# Substitutions in a nanobody modelled against a PqqD family chaperone

The target was the HPr-rel-A system PqqD family peptide chaperone from a Gammaproteobacteria bacterium.

Target sequence: MAGTDLWRANLPGFFHWAVWDDEEEEVFYHQGSGETLLLNPLGAFILKIIGSAEISTEKLVQLAANHFKLPIDQALIDCIEMSLRTFAQKGLIQTHARDYPEFQAG

Starting nanobody, numbered sequentially along the chain: QVQLVESGGGSVQAGGSLRLSCVASGDTSSIDDRGWFRQAPGKEREGVAALSVSDGSTYYADSVKGRFTVSLDNAKNTVYLQMNSLKPEDTALYYCAASDLRLFKSLLAELFDYWGQGTQVTVSA

Predicted structure:
């Protein structure tokens, strides 16, 4: 793995959400790009987390599995990675590299 | 691992003040954000206030803005919650929490991995 990449939101202050009571899907709107999406619960969760924190794919998978009470298996990982690629293609999120494990300053 | 211990809870009449403390121990070198959450009976846990250890910025739920102040004493590894002008709706079990993620002014409980046991705050009308 080429380092541990962190996902971050592009202008997370521009993330806006709408939901109706008893609806499972949420409407997302990015104020900067004008992107409007109807998201299933996993997609909404992913964007809310990345809009709130810099986070690795591995940690995001852990949080999603805990939240939805799902096992961490290849199906979940694949779903999350596909969502991340879709959101990145739309310009909502991006990666940047951080220091590798065991790197020492100085 | 990180351990968090709250103190300072109690009973007070509306309009009064309380100061909560949260001492962190263990390996705290990776902690980036520290905060306070609360849970009233029959309600979901909600974020109250937090601060970023790296830049000192603070952020608050709208319901407590102007009344509550979060602060950090790095030397004692202790986070405080000063609660002024208390209202009966502030009655809850208050938890301190910590995250090793870099947060963007977020009070989402799922982003916090470390939790204290809670201290009760009761505000009488």
């Amino acid at each position: 793995m080429a380092g541990t990449d962190l996902w971050r939101a592009n202008l997370p202050g521009f993330f806006h959400w709408a939901v109706w009571d008893d609806e499972e899907e949420e409407v997302f709107y990015h104020q900067g790009s004008g992107e409007t999406l109807l998201l299933n619960p996993l997609g909404a969760f992913i964007l809310k987390i990345i809009g709130s924190a810099e986070i690795s794919t591995e940690k995001l998978v852990q949080l999603a599995a805990n939240h939805f009470k799902l096992p961490i298996d290849q199906a979940l990982i694949d779903c999350i990675e596909m969502s991340l690629r879709t959101f990145a293609q739309k310009g909502l999120i991006q990666t940047h590299a951080r220091d590798y494990p065991e790197f020492q300053a100085g | 691992q990180v351990q968090l211990v709250e103190s300072g809870g109690g009973s007070v009449q509306a309009g009064g003040s309380l100061r909560l403390s949260c001492v962190a121990s263990g390996d705290t070198s990776s902690i980036d954000d520290r905060g306070w959450f609360r849970q009233a009976p029959g309600k979901e846990r909600e974020g109250v206030a937090a601060l970023s250890v790296s830049d000192g910025s603070t952020y608050y739920a709208d319901s407590v803005k102007g009344r509550f102040t979060v602060s950090l004493d790095n030397a004692k590894n202790t986070v405080y919650l000063q609660m002024n002008s208390l209202k009966p709706e502030d009655t809850a079990l208050y938890y301190c929490a910590a995250s090793d993620l870099r947060l963007f002014k977020s009070l989402l409980a799922e982003l916090f991995d470390y939790w204290g046991q809670g201290t009760q705050v009761t505000v009488s009308a």

All structures and outcomes described here are model predictions, and none was tested experimentally.

## CDR3 along target residues 52 to 54

The first variant was Arg102→Phe + Ser106→Asn. In the nanobody's CDR3, Arg102 made a backbone-to-backbone hydrogen bond with target Glu54, and Ser106 packed against target Ser52. Incorporating the pair was predicted to reduce affinity sharply, and the starting design remained the incumbent. No reliable complex emerged. Phenylalanine removed a positive charge beside an acidic residue, and asparagine may have crowded Ser52, but their effects could not be separated.

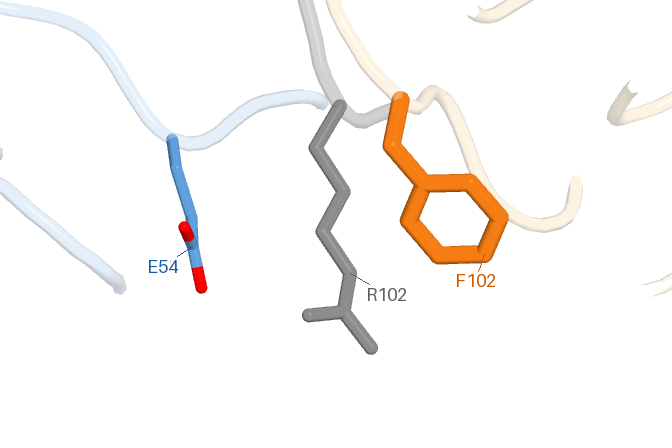
Arg102→Phe near target Glu54, overlaid on the earlier pose, with the old side chain gray, the new one orange and target residues blue. Throughout, dashed lines are the polar contacts of just the one model drawn; only those that persist from model to model count as bonds in the text.

## The helical surface around target Ile49

Ser54→Arg + Leu108→Arg changed a CDR2 residue with no persistent target contact and a CDR3 residue that grazed target Ile49 and Ser52. Predicted affinity went up, and this variant became the incumbent. Nanobody Arg54 made no lasting contact, while Arg108 reached lightly across target Phe45, Lys48, Ile49 and Ser52. Nanobody Phe104 gained packing against target Pro12, although Glu110 lost its hydrogen bond to target His67. Arginine's longer reach at 108 may have helped, but neither substitution was tried alone.

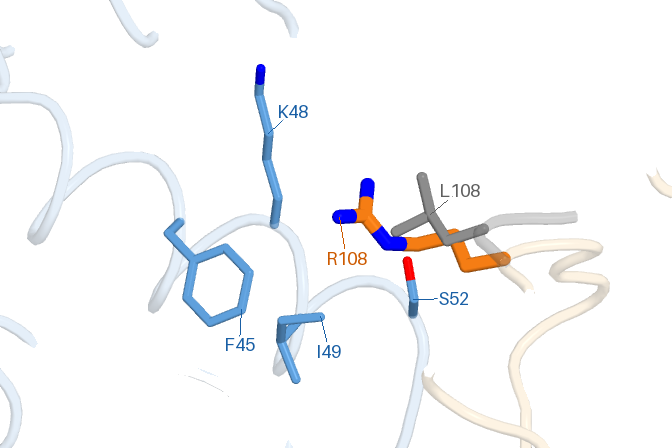
Leu108→Arg beside target Phe45, Lys48, Ile49 and Ser52.

Glu110→Asp shortened an acidic CDR3 side chain that brushed target Phe45, Ile49 and Leu63. Against the incumbent, the computed outcome was positive for binding, and Asp110 was carried forward. It brushed the same residues, so the contacts did not explain the gain. Possibly the shorter side chain held its charge further from this hydrophobic patch.

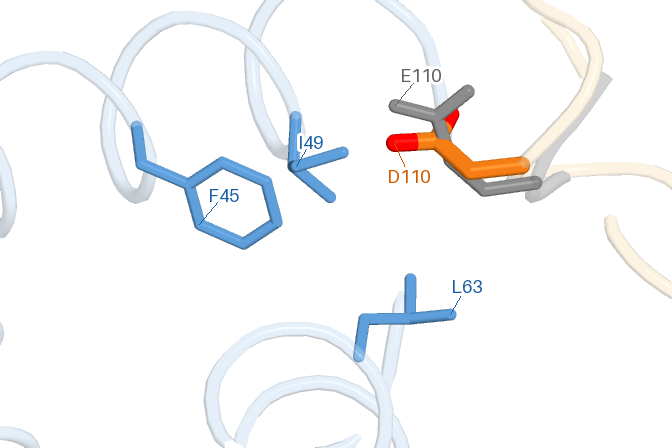
Glu110→Asp beside target Phe45, Ile49 and Leu63.

## CDR3 from target Pro12 to Glu54

Phe104→Met replaced a nanobody ring that packed against target Pro12 and Ser52, at a position whose backbone hydrogen-bonded to that of Ser52. Predicted affinity was essentially unaltered, and the incumbent kept Phe104. Methionine preserved both interactions with Ser52 but not the packing on Pro12. The backbone bond and a sizeable nonpolar side chain therefore seemed to matter more than the ring itself.

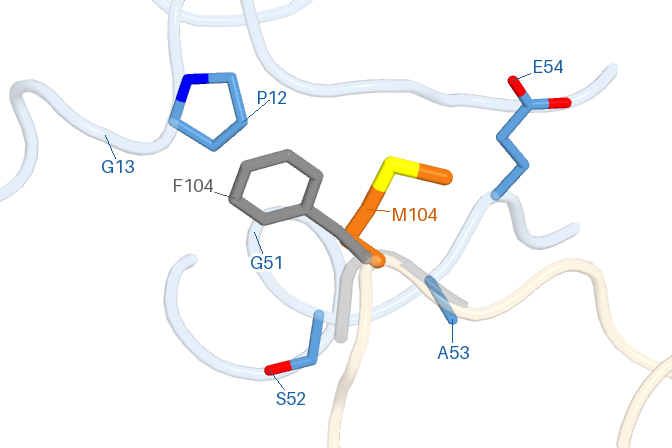
Phe104→Met among target Pro12, Gly13 and residues Gly51 to Glu54.

Arg108→Lys + Leu111→Phe altered nanobody residues that both rested on target Ile49, with Leu111 also contacting Ser52 and Ala53. The modelled grip on the target loosened greatly, and the variant was discarded. It found no dependable binding position. Lysine preserved the charge at 108, so either arginine's particular shape mattered or the rigid phenyl ring fitted poorly where leucine had been, or both.

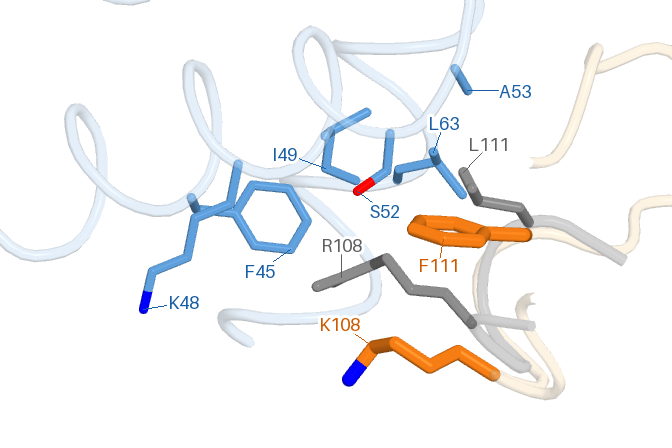
Arg108→Lys + Leu111→Phe near target Phe45, Ile49, Ser52 and Ala53.

Arg54→Ser + Arg102→Tyr + Leu103→Val + Phe104→Leu combined a reversion in CDR2, away from the contacts, with a run of CDR3 substitutions. In the incumbent, Arg102 packed against target Glu54 and made both a backbone hydrogen bond and a salt bridge with it. Leu103 grazed target Ser52 and Ala53, and Phe104 contacted Pro12 and Ser52. Predicted binding was greatly reduced, and the incumbent stood. The complex could not be modelled with confidence. Tyrosine cannot form the salt bridge, a plausible contributor, though the other substitutions may have shared the cost.

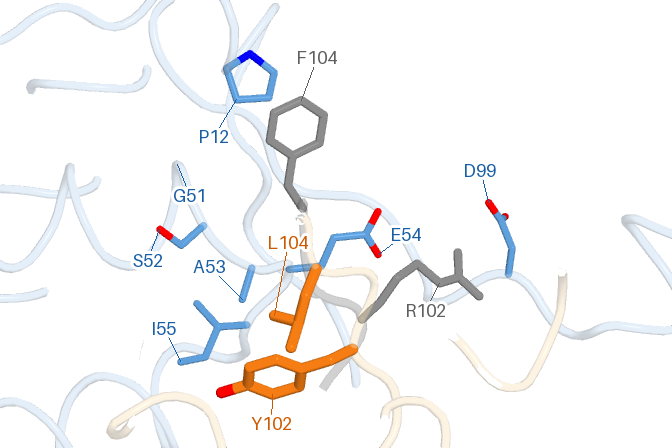
Arg102→Tyr + Phe104→Leu overlaid on the earlier pose, near target Pro12, Ser52 and Glu54.

## Nanobody position 108 and target Ile49

In Asp32→Tyr + Val53→Thr + Arg108→Asp + Ala109→Pro, only Arg108 had been in steady contact with the target, through Ile49. The other nanobody positions lay in CDR1, CDR2 and CDR3, respectively. Incorporating these substitutions was predicted to reduce affinity, and none was kept. Asp108 only skimmed Ile49, and the others remained out of steady contact. Aspartate's short side chain probably offered less packing surface, while proline may have altered the loop's conformation.

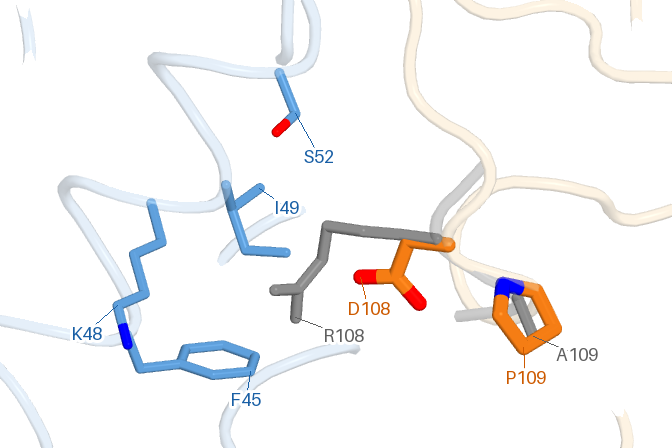
Arg108→Asp + Ala109→Pro near target Phe45, Lys48, Ile49 and Ser52.

Arg108→Ser changed the residue resting on target Ile49 and nothing else. Predicted affinity went down steeply, so Arg108 stayed. Serine made no persistent contact with the target. The methylene groups of arginine can pack like a hydrophobic side chain while its charged tip stays in water, and serine was probably too short to do this.

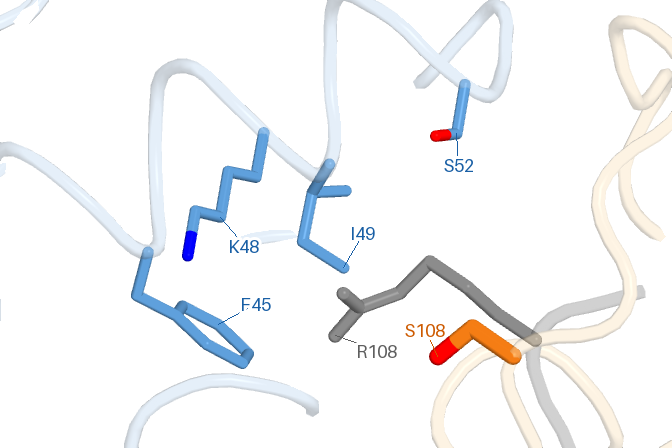
Arg108→Ser near target Phe45, Lys48, Ile49 and Ser52.

Arg108→Tyr placed an aromatic side chain at the same contact with target Ile49. Compared with the incumbent, the computed outcome was strongly negative for binding, and the substitution was dropped. Tyrosine still packed against Ile49, but nanobody Phe104 lost its packing on target Ser52. Reaching Ile49 was apparently not sufficient, and the stiff ring may have shifted the neighboring part of CDR3.

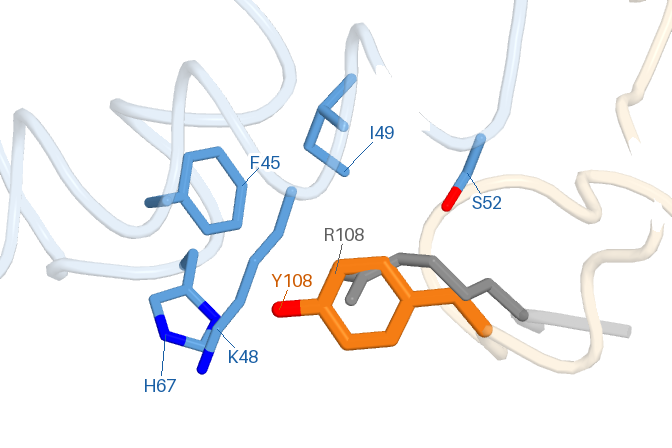
Arg108→Tyr among target Phe45, Lys48, Ile49, Ser52 and His67.

Phe104→Val + Arg108→Leu shrank the side chain lying against target Pro12 and Ser52 and restored the original residue next to Ile49. Predicted affinity was severely compromised, leaving the incumbent in place. Val104 kept the backbone bond and packing with Ser52 but lost Pro12, and Leu108 only brushed target Lys48, Ile49 and Ser52. New packing of nanobody Leu101 against target Lys59 did not compensate. Methionine at 104 had given up Pro12 at little cost, so the looser contact at 108 or valine's short, branched shape was a likelier cause.

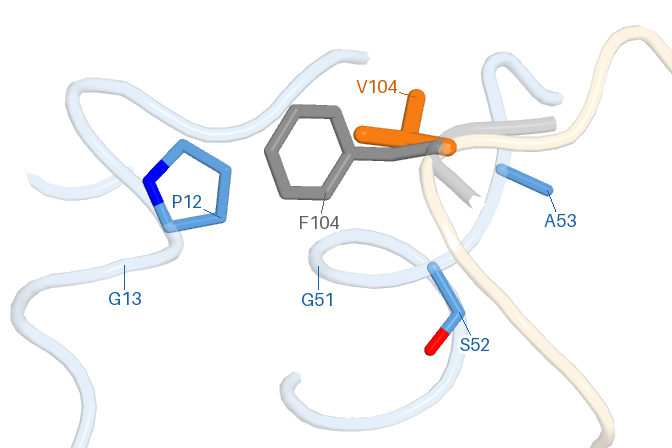
Phe104→Val near target Pro12, Gly13, Gly51, Ser52 and Ala53.

## The surface around target Ser52, Ala53 and Glu54

Asp32→Gln + Leu103→Trp + Ser106→Tyr + Asp110→Trp introduced three aromatic residues into CDR3 and changed a noncontacting CDR1 residue. Leu103 had grazed target Ser52 and Ala53, Ser106 had packed against Ser52, and Asp110 had lain loosely beside Phe45, Ile49 and Leu63. The predicted grip loosened drastically, and the variant was set aside. No credible bound arrangement was found. The rings may together have been too bulky for the loop to settle against the target.

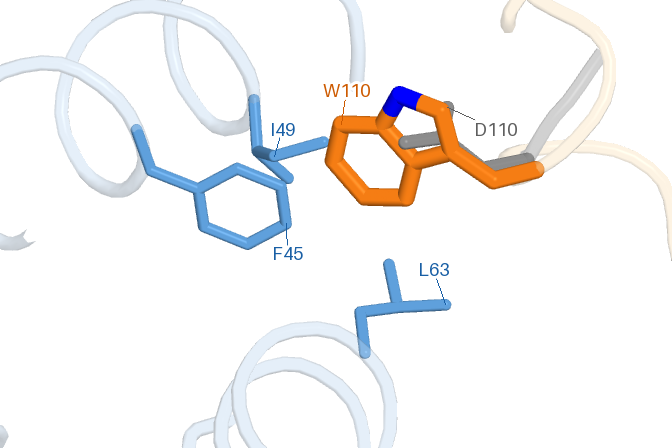
Asp110→Trp overlaid on the earlier pose, beside target Phe45, Ile49 and Leu63.

Leu111→His altered the nanobody side chain that lay across target Ile49, Ser52 and Ala53. Modelled binding after this substitution was much reduced, and Leu111 was retained. The nanobody no longer docked convincingly. Histidine's flat, polar ring was probably a poor replacement for a branched aliphatic group on this largely nonpolar surface.

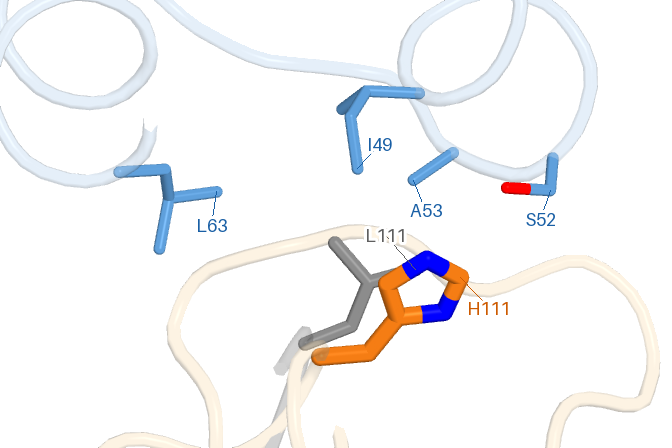
Leu111→His near target Ile49, Ser52, Ala53 and Leu63.

Asp32→Gln + Asp33→Asn + Arg102→Lys + Ser106→Thr neutralized two CDR1 residues without steady contacts. It also changed the CDR3 residues that formed a salt bridge with target Glu54 and packed against Ser52. Incorporating the set was predicted to boost affinity, and all four substitutions passed into the new incumbent. Lys102 kept the backbone bond, packing and salt bridge with Glu54, Thr106 still rested on Ser52, and the CDR1 residues gained no lasting contact. The contacts thus left the gain unexplained. Threonine's extra methyl group or the removal of negative charge may have contributed.

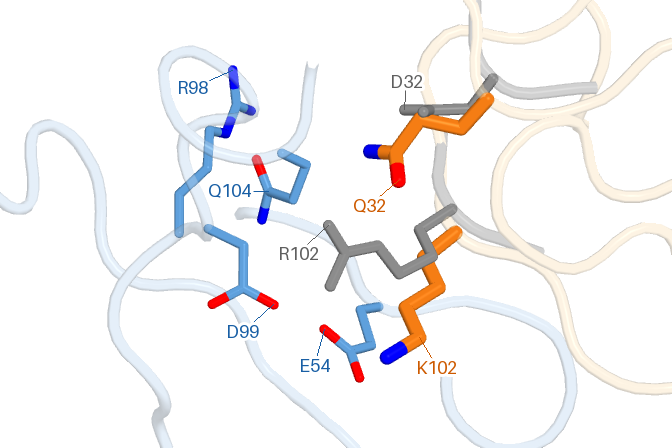
Arg102→Lys + Asp32→Gln with target Glu54, Arg98, Asp99 and Gln104.

Lys102→Arg + Leu111→Trp reversed the substitution at the salt bridge with target Glu54 and enlarged the residue lying on Ile49 and Ala53. Predicted affinity fell heavily, and neither substitution was adopted. The model gave no trustworthy complex. Arginine had formed the same salt bridge in earlier designs, which made tryptophan the likelier cause. Every variant with a ring at 111 had now failed to dock reliably, suggesting a site suited to leucine's shape.

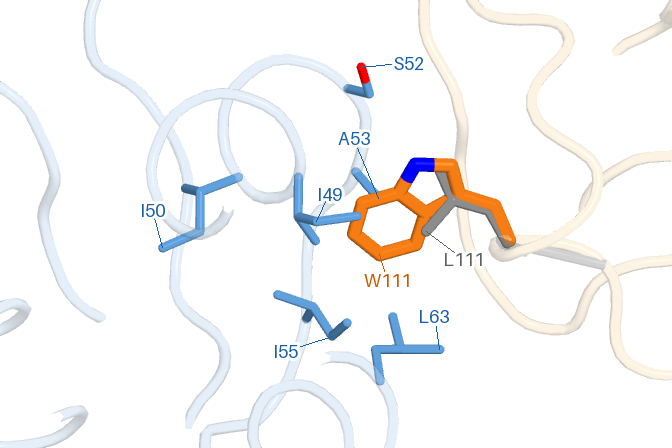
Leu111→Trp overlaid on the earlier pose, near target Ile49, Ser52, Ala53 and Leu63.

## CDR3 against the target loop from Ala53 to Ile55

Leu103→Gly removed the nanobody side chain that packed against target Ala53. The computed outcome relative to the incumbent was strongly negative for binding, so Leu103 remained. Glycine made only glancing contact with target Ser52, Ala53 and Glu54. Nanobody Lys105 gained a backbone hydrogen bond with Ser52, but Lys102 lost its salt bridge with Glu54, Phe104 came away from Pro12, and Leu111 came away from Ala53. These scattered losses suggested that Leu103 helped hold CDR3 in shape.

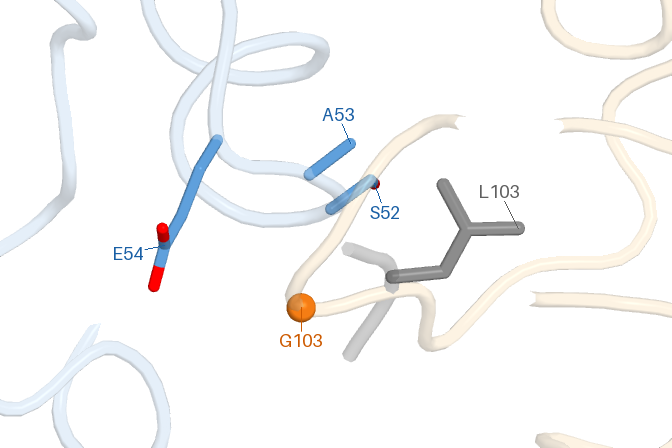
Leu103→Gly beside target Ser52, Ala53 and Glu54.

Leu101→Asn put a polar amide in place of the CDR3 side chain resting on target Ile55. Predicted affinity was badly compromised, and the incumbent was unchanged. No well-defined complex was obtained. Asparagine is not much smaller than leucine, so the loss of hydrophobic contact was the probable cause: an amide gives up hydrogen bonds to water and gains none from an isoleucine side chain.

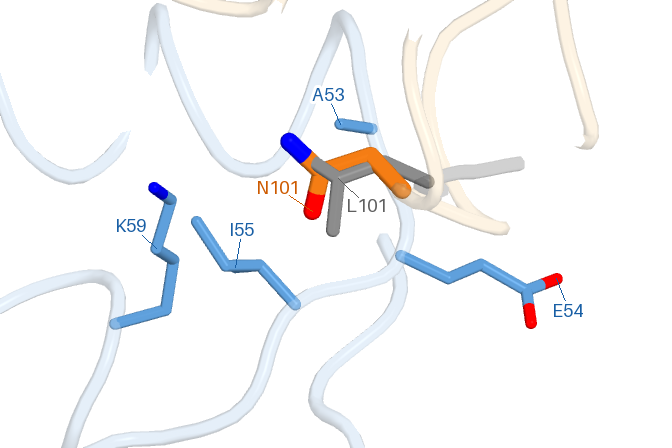
Leu101→Asn overlaid on the earlier pose, near target Ala53, Glu54, Ile55 and Lys59.

Arg54→Gln + Leu101→Asn + Leu103→Asn + Thr106→Tyr changed the noncontacting CDR2 arginine and the CDR3 residues that packed against target Ile55, Ala53 and Ser52, respectively. The modelled grip loosened greatly, and the variant was rejected. Its placement on the target was again uncertain. Leu101→Asn alone had produced such a result, so little could be concluded about the other substitutions.

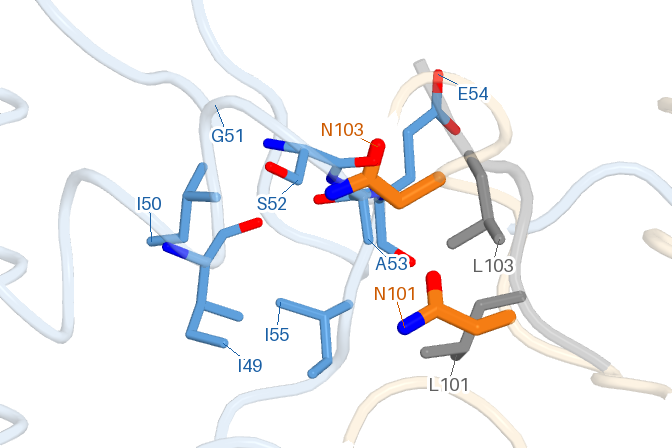
Leu101→Asn + Leu103→Asn overlaid on the earlier pose, along target Ile49 to Ile55.

## The interface as a whole

The best design carried Asp32→Gln + Asp33→Asn + Ser54→Arg + Arg102→Lys + Ser106→Thr + Leu108→Arg + Glu110→Asp. It was predicted to bind far better than the starting nanobody, with moderate confidence in the modelled interface.

Its sequence: QVQLVESGGGSVQAGGSLRLSCVASGDTSSIQNRGWFRQAPGKEREGVAALSVRDGSTYYADSVKGRFTVSLDNAKNTVYLQMNSLKPEDTALYYCAASDLKLFKTLRADLFDYWGQGTQVTVSA

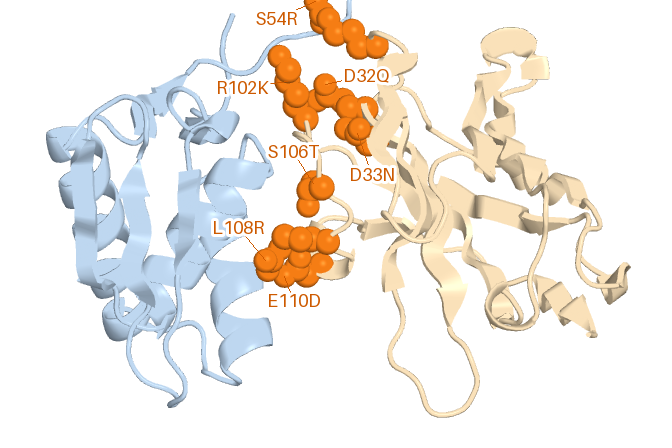
The whole complex, with the target pale blue, the nanobody pale orange and side chains that differ from the start shown as orange spheres.

The predictions favored a CDR3 that followed the target from the helical Ile49 into the loop ending at Ile55. Leucines at nanobody positions 101, 103 and 111 supplied nonpolar packing against target Ile55, Ala53, and Ile49 with Ala53, respectively. Arg108 also covered Ile49, and no variant that replaced it fared as well. Backbone hydrogen bonds joined nanobody position 102 to target Glu54 and position 104 to target Ser52.

The models preferred lysine or arginine at 102, opposite Glu54, and a large nonpolar residue at 104, where phenylalanine reached target Pro12 and Gly13 and methionine served about equally. Small serine or threonine suited 106, and aspartate was favored over glutamate at 110. Nanobody Asp113 formed a salt bridge with target Lys59 but was never varied.

The clearest things to avoid, on these predictions, were asparagine at 101, glycine at 103, serine or tyrosine at 108, and histidine at 111. Larger rings at 111 and aromatic residues at 102, 103, 106 or 110 also appeared unfavorable, although they were tried only alongside other substitutions.